# Tuning a minibinder against an ankyrin repeat protein

The starting design is a 92-residue minibinder that lays two helices across a helical surface of its target, a eukaryotic ankyrin repeat protein. All structures and binding outcomes here come from computation, not measurement.

Target sequence: MDVLHYAHENGCPWNENTCEQAAINGHMDVLRYAHENGCPWNENTCEEAARNGHMDVLRYAHENGCPWDKETCRVAAAGGYMDVLRYAHENGCPWDKETCREAAASGHMDVLRYAHENGCPWDKETCRVAAAGGYMDVLRYAHEKGCPWDKSTYYAAARNGQGSCLEYAEENGCLEIEVSGKE

Starting design: MSEEERKALIAEILSKILDILVPLAKRMRKEHNEYVDRNAGEFDDDDDEDYDPNETEDEERERKEAKAGAQFNAVRALEALIHILKKIRASL

This is the structural model for those sequences.
Amino acid sequence: MDVLHYAHENGCPWNENTCEQAAINGHMDVLRYAHENGCPWNENTCEEAARNGHMDVLRYAHENGCPWDKETCRVAAAGGYMDVLRYAHENGCPWDKETCREAAASGHMDVLRYAHENGCPWDKETCRVAAAGGYMDVLRYAHEKGCPWDKSTYYAAARNGQGSCLEYAEENGCLEIEVSGKE
Amino acid sequence: MSEEERKALIAEILSKILDILVPLAKRMRKEHNEYVDRNAGEFDDDDDEDYDPNETEDEERERKEAKAGAQFNAVRALEALIHILKKIRASL
């Protein structure tokens, strides 16, 4: 018997945390029961379903009017949950450069590729966090696809002892700021 | 104390801890994003609270990278702790 069910039956009012906790667990029956009985929800319910990779819970919540925001895409990307991210994006969940950044920071190459190919913005922070984390395949992909970088990518690799990313950055011109070579 | 009562007490304690940590993580992430955006090549850096006229341009860039990295690592570490605590509470 879980604490949420016990509290409700003994007169404790439900709140947004109740639906959020069901979403954390992927407990579809509990979430459905709570929602059908008037338990309020907010963006945190969708966010926690996404953070924990619970695709069925996210779909149920969204189809029944649970709001979401860019945090849902961000945490899906951080977790590497491709099916969740694709569903959210295809159904209008906003995203911004934090989605690419978190995929890169966590080394989720397939998620980063999907996000970039579908228009998710990125900036030099995507390269920097990939380098800091030592995710060589991610850093190479981002750089080859035009993600900007500067010396901060090199410094991040060096500070974090990421030899492969450091060597890649050196070999591919990261330290050649304002070197045109046209003379 | 019954097992169910013990679980309910632990869940209550975790909820009080999370009531402090979740807003803190949100503020830290907001602060990190604002710092990164402010220092992403904007001309106006009057808000550089760590300005040092004796720094070279490379030293300034390295200092700003280190601060951005520390903020990012701190917020991700706190979010990881929050995630663990939420999973523990939800398993009770």

The binder's first helix meets a charged patch around target Glu98. Its second helix supplies most of the interface, stretching from target Tyr155 to Gln21, with binder Phe72 near the middle. Each variant mutates the baseline, the best binder design so far.

## 1. R29E

Binder Arg29, in the first helix, forms salt bridges with target Glu98 and Glu102 while resting against the like-charged Arg74. How would R29E change predicted engagement with the target?

Result: It weakens predicted engagement greatly, leaving no reliable binding pose. Glutamate probably turns both salt bridges into repulsions.

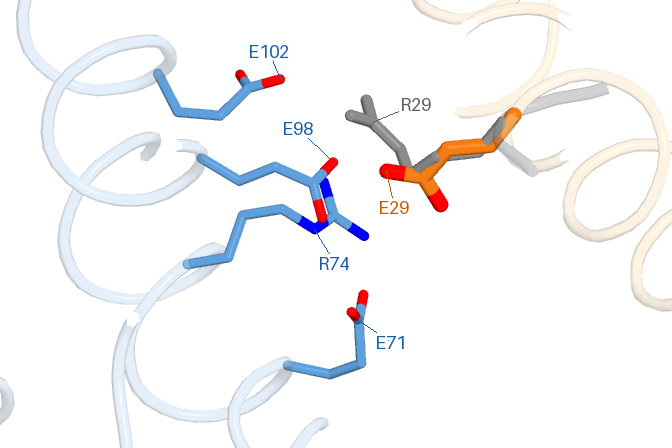
R29E overlaid on the baseline pose near target Arg74, Glu98 and Glu102, with the old side chain gray, the new one orange and target residues blue. The close-ups each come from a single predicted structure, whose polar contacts are dashed; the description keeps to bonds found in a majority of the models.

## 2. R29E and A90E

This variant pairs the Arg29 charge reversal with a mutation of second-helix Ala90, which touches target Gln21 and makes a backbone hydrogen bond with Asn25. Is predicted binding better or worse than the baseline's?

Result: Far worse, with no dependable placement in the model. R29E alone does similar damage, so the effect of A90E is unknown.

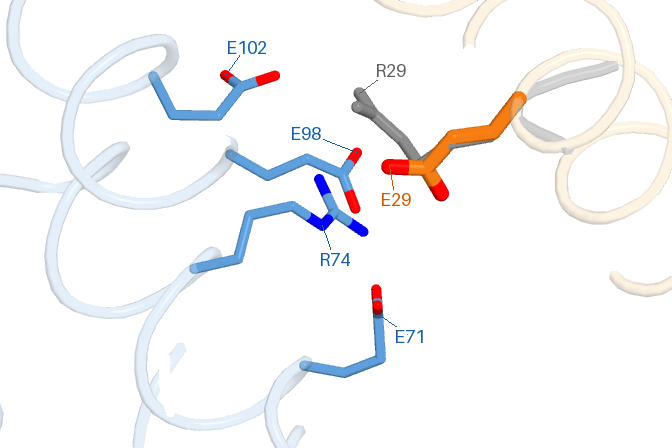
R29E overlaid on the baseline pose beside target Arg74, Glu98 and Glu102.

## 3. F72Y and R76K

Binder Phe72 nestles among target Arg101, Glu102, Ala105 and Val129. Binder Arg76 forms a salt bridge with target Glu102 and a hydrogen bond with Ser106. Does the F72Y and R76K version improve on the baseline?

Result: No, predicted binding declines sharply, and the pose is uncertain. The added hydroxyl may crowd the site, or lysine may fail to reach both of arginine's partners.

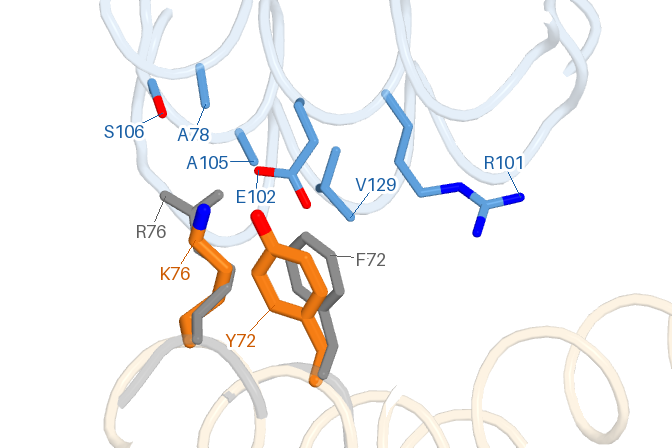
F72Y and R76K overlaid on the baseline pose near target Arg101, Glu102, Ala105, Ser106 and Val129.

## 4. R29N

R29N puts a short, neutral side chain where binder Arg29 reaches target Glu98 and Glu102. What would you expect it to do to binding strength?

Result: Probably weaken it greatly, as no convincing complex is predicted. Simply losing arginine's charge and reach appears costly.

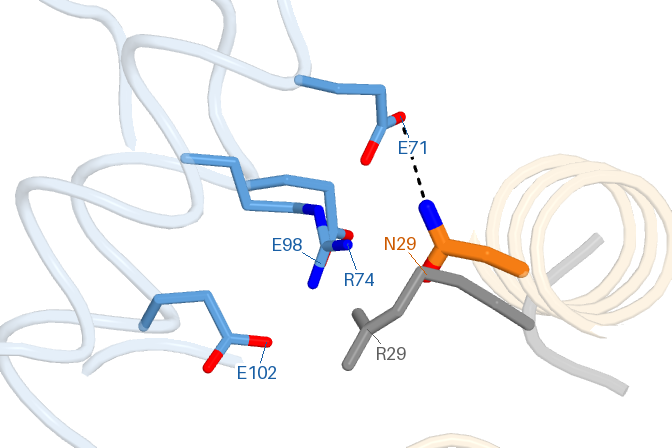
R29N with target Glu71, Arg74, Glu98 and Glu102.

## 5. D37Y and A40F

In the binder, first-helix Asp37 pairs with target Lys97, and loop residue Ala40 grazes target Lys124. How would D37Y with A40F change engagement?

Result: Predicted engagement weakens severely, and the binder's position is unresolved. The lost acid or the added aromatic bulk could be responsible.

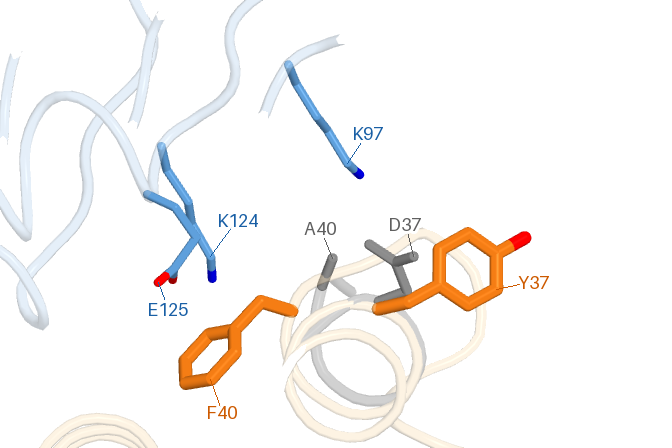
D37Y and A40F overlaid on the baseline pose near target Lys97, Lys124 and Glu125.

## 6. N33S and E79V

Binder Asn33, in the first helix, hydrogen-bonds to target Glu98 and Arg101. Binder Glu79, in the second, pairs with target Arg74. Do N33S and E79V leave binding better or worse?

Result: Much worse in the prediction, with no trustworthy pose. Serine may be too short and valine cannot form a salt bridge, but neither effect is isolated.

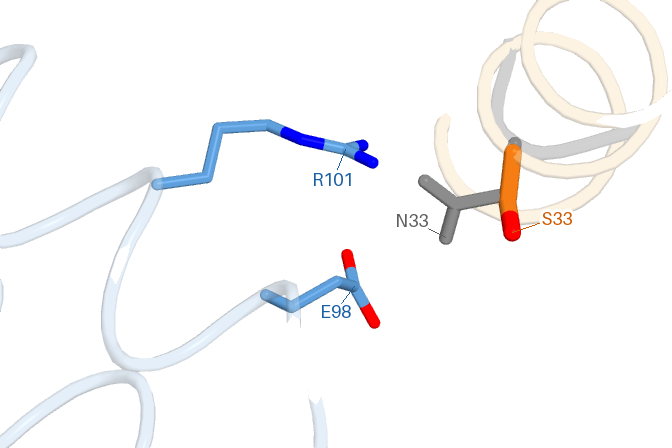
N33S overlaid on the baseline pose beside target Glu98 and Arg101.

## 7. V36L

Binder Val36, in the first helix, leans against target Glu125. Does the V36L version bind better than the baseline?

Result: Yes, predicted binding improves, and V36L joins the baseline. Leu36 still touches target Glu125, while binder Asn33 loses its packing against target Glu98 but keeps its hydrogen bonds. These contacts do not explain the gain, though leucine's greater preference for helices may help.

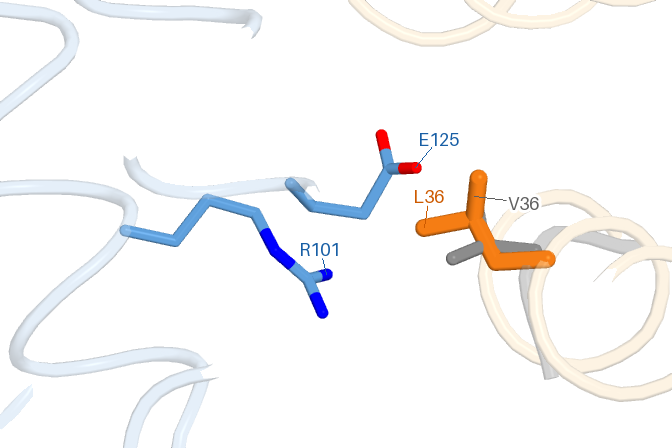
V36L with target Arg101 and Glu125.

## 8. F72H and E79G

Binder Phe72 covers target Ala105 and Val129, and binder Glu79 pairs with target Arg74. What would you expect F72H and E79G to do to binding strength?

Result: Probably weaken it a great deal, with the modelled arrangement in doubt. Histidine offers less nonpolar surface, while glycine removes a charge and may loosen the helix.

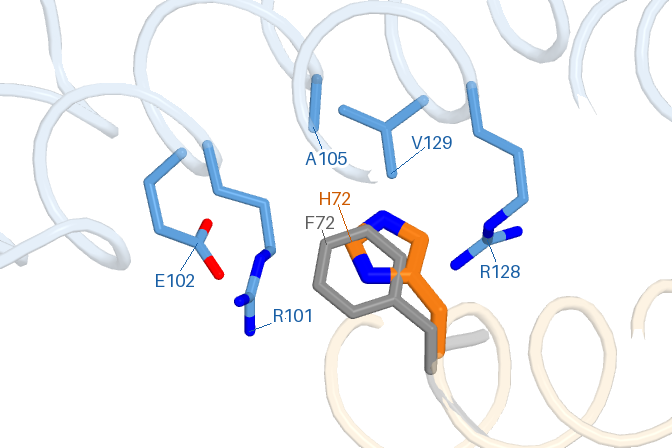
F72H overlaid on the baseline pose among target Arg101, Glu102, Ala105 and Val129.

## 9. R29I and R76W

Binder Arg29 and Arg76 converge on target Glu102 from different helices. How would R29I with R76W change engagement?

Result: It weakens predicted engagement drastically, and no clear docking emerges. Two hydrophobic replacements probably leave the target's acidic patch short of partners.

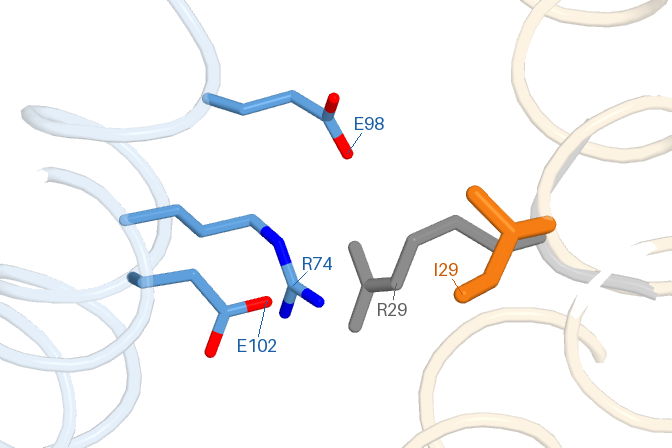
R29I overlaid on the baseline pose near target Arg74, Glu98 and Glu102.

## 10. F43A and E62Q

Binder Phe43 lies in a loop without lasting target contact, and second-helix Glu62 rests on target Tyr155. Do F43A and E62Q leave binding better or worse?

Result: Better, as predicted, so both carry forward. Gln62 stays against target Tyr155 and adds a backbone hydrogen bond with Arg159, while Ala43 brushes target Gly181. Binder Asp58 also gains a hydrogen bond to target Tyr155. These bonds may contribute, but neither mutation can take sole credit.

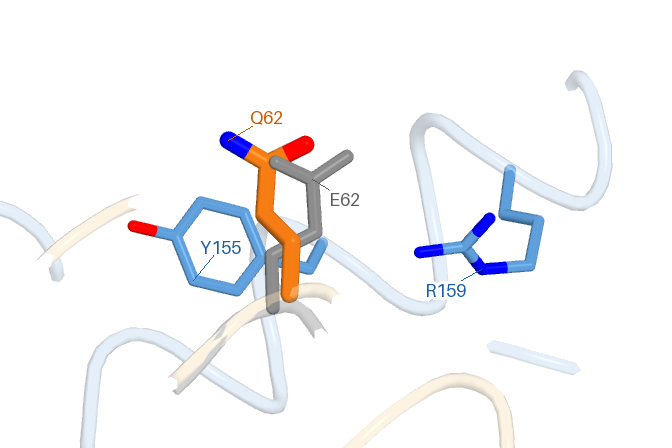
E62Q with target Tyr155 and Arg159.

## 11. N33D

Binder Asn33 hydrogen-bonds to target Glu98 and Arg101. Does the N33D version, similar in shape but charged, have improved binding?

Result: No, predicted binding declines. Asp33 loses both hydrogen bonds and sits close to target Glu98, which probably repels it.

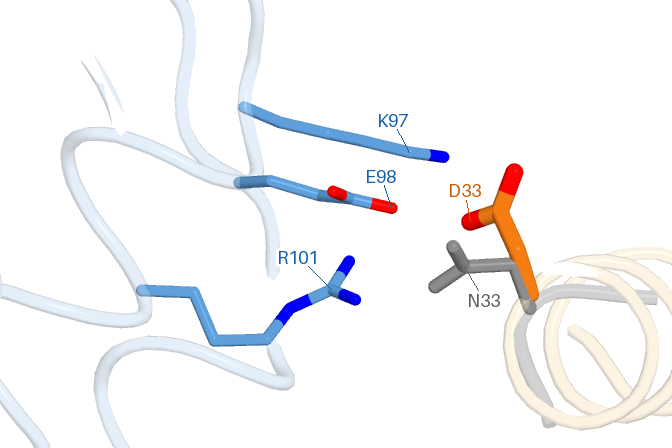
N33D with target Lys97, Glu98 and Arg101.

## 12. R29T and R89Q

Binder Arg29 bridges target Glu98 and Glu102, while binder Arg89, late in the second helix, hydrogen-bonds to target Gln21. What would you expect from R29T with R89Q?

Result: Probably much weaker binding, since the prediction cannot place the binder securely. Losing Arg29 is the likely cause, though R89Q may contribute.

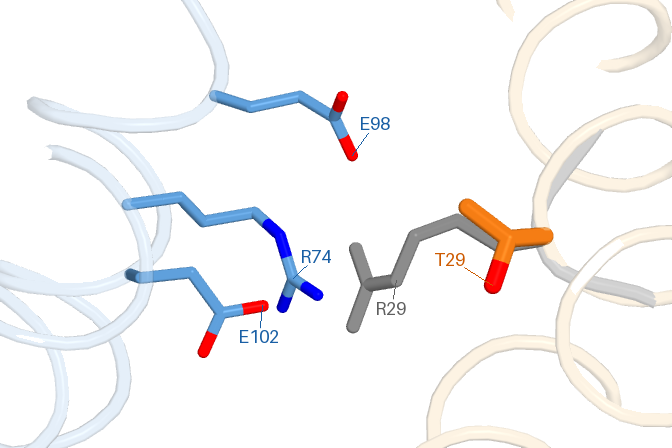
R29T overlaid on the baseline pose beside target Arg74, Glu98 and Glu102.

## 13. G69A and K87E

On the binder's second helix, Gly69 lightly contacts target Arg128, and Lys87 skims target Ile24 and Asn52. How would G69A with K87E change engagement?

Result: Predicted engagement falls steeply, with no settled pose. Such light contacts do not explain so large a loss.

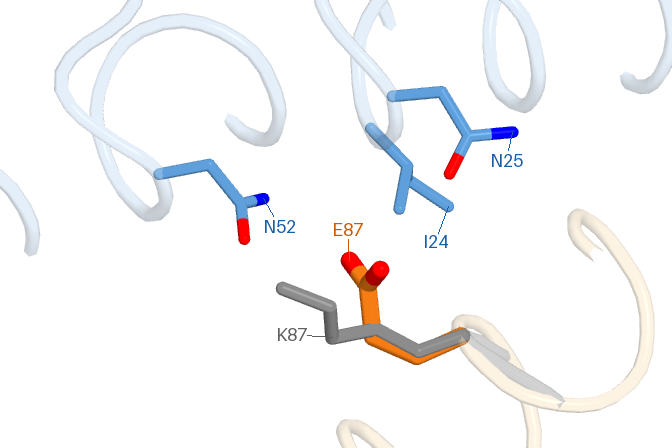
K87E overlaid on the baseline pose near target Ile24, Asn25 and Asn52.

## 14. A40I and F72R

Binder Ala40 just reaches target Lys124, whereas binder Phe72 sits against target Ala105, Val129 and their neighbors. Do A40I and F72R leave binding better or worse?

Result: Far worse in the model, which offers no credible complex. A charged arginine probably suits the ring's site poorly, although A40I may share the blame.

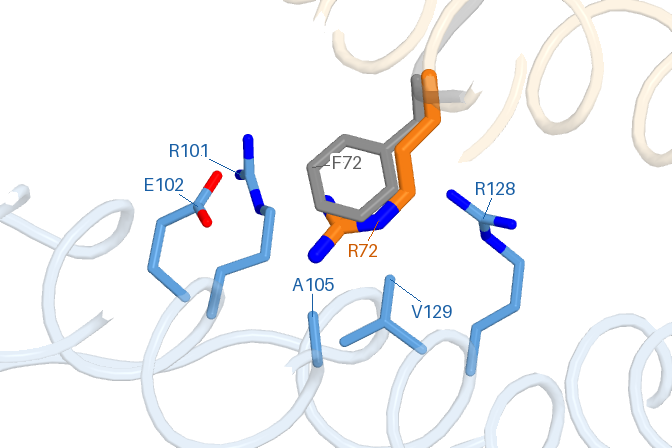
F72R overlaid on the baseline pose among target Arg101, Ala105, Arg128 and Val129.

## 15. D45P and R61E

Binder loop residue Asp45 has no consistent target partner. Second-helix Arg61 lies against target Tyr155, Val179 and the like-charged Lys151. Does the D45P and R61E version improve binding?

Result: Yes, predicted binding improves, and both mutations are kept. Glu61 retains only the contact with target Tyr155, and Pro45 still lacks a regular partner. Relief of repulsion from target Lys151, a stiffer loop, or both may account for the gain.

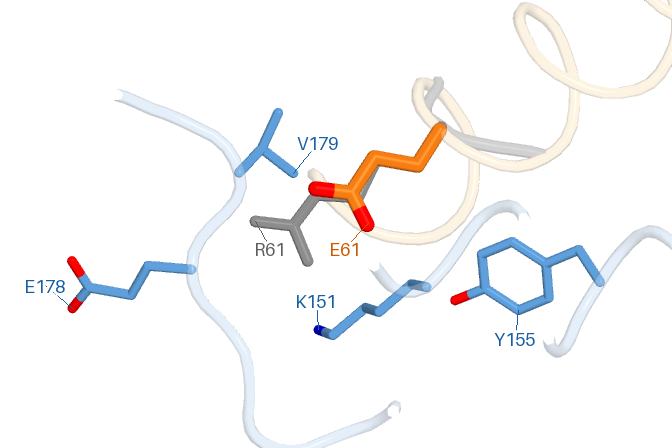
R61E with target Lys151, Tyr155, Glu178 and Val179.

## What this target wants from a binder

The best design carries V36L, F43A, D45P, R61E and E62Q. It is predicted to bind far better than the start, with a confidently modelled interface.

Final design: MSEEERKALIAEILSKILDILVPLAKRMRKEHNEYLDRNAGEADPDDDEDYDPNETEDEEEQRKEAKAGAQFNAVRALEALIHILKKIRASL

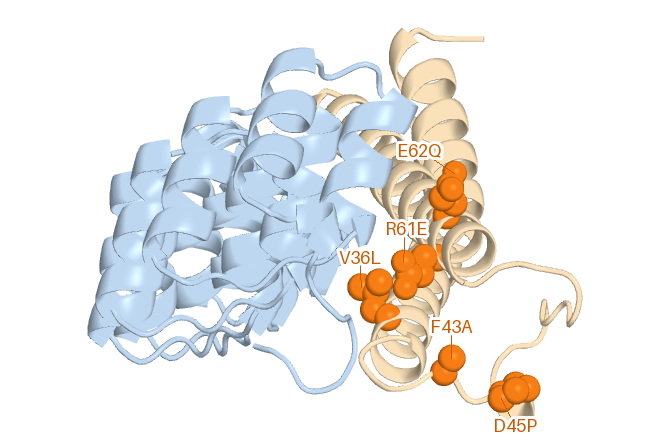
The final complex, with the target pale blue, the binder pale orange and side chains that differ from the start as orange spheres.

The predictions favor keeping the center of the interface intact. Single mutations give the clearest evidence: binder position 29 calls for arginine facing target Glu98 and Glu102, and position 33 prefers a neutral amide to an acid. Paired mutations suggest also keeping the nonpolar ring of Phe72, the positive Arg76, and the acidic Asp37 and Glu79. Binder Asp58, Glu65 and Lys86 form further salt bridges but are untested.

The predicted gains lie away from that center: leucine at binder position 36, and glutamate at 61 and glutamine at 62 beside target Tyr155, the latter two each tested only with a loop mutation. The predictions argue against acids facing target Glu98, more polar replacements for binder Phe72, and assuming that lightly touching positions, such as binder 69 and 87, can be changed together freely.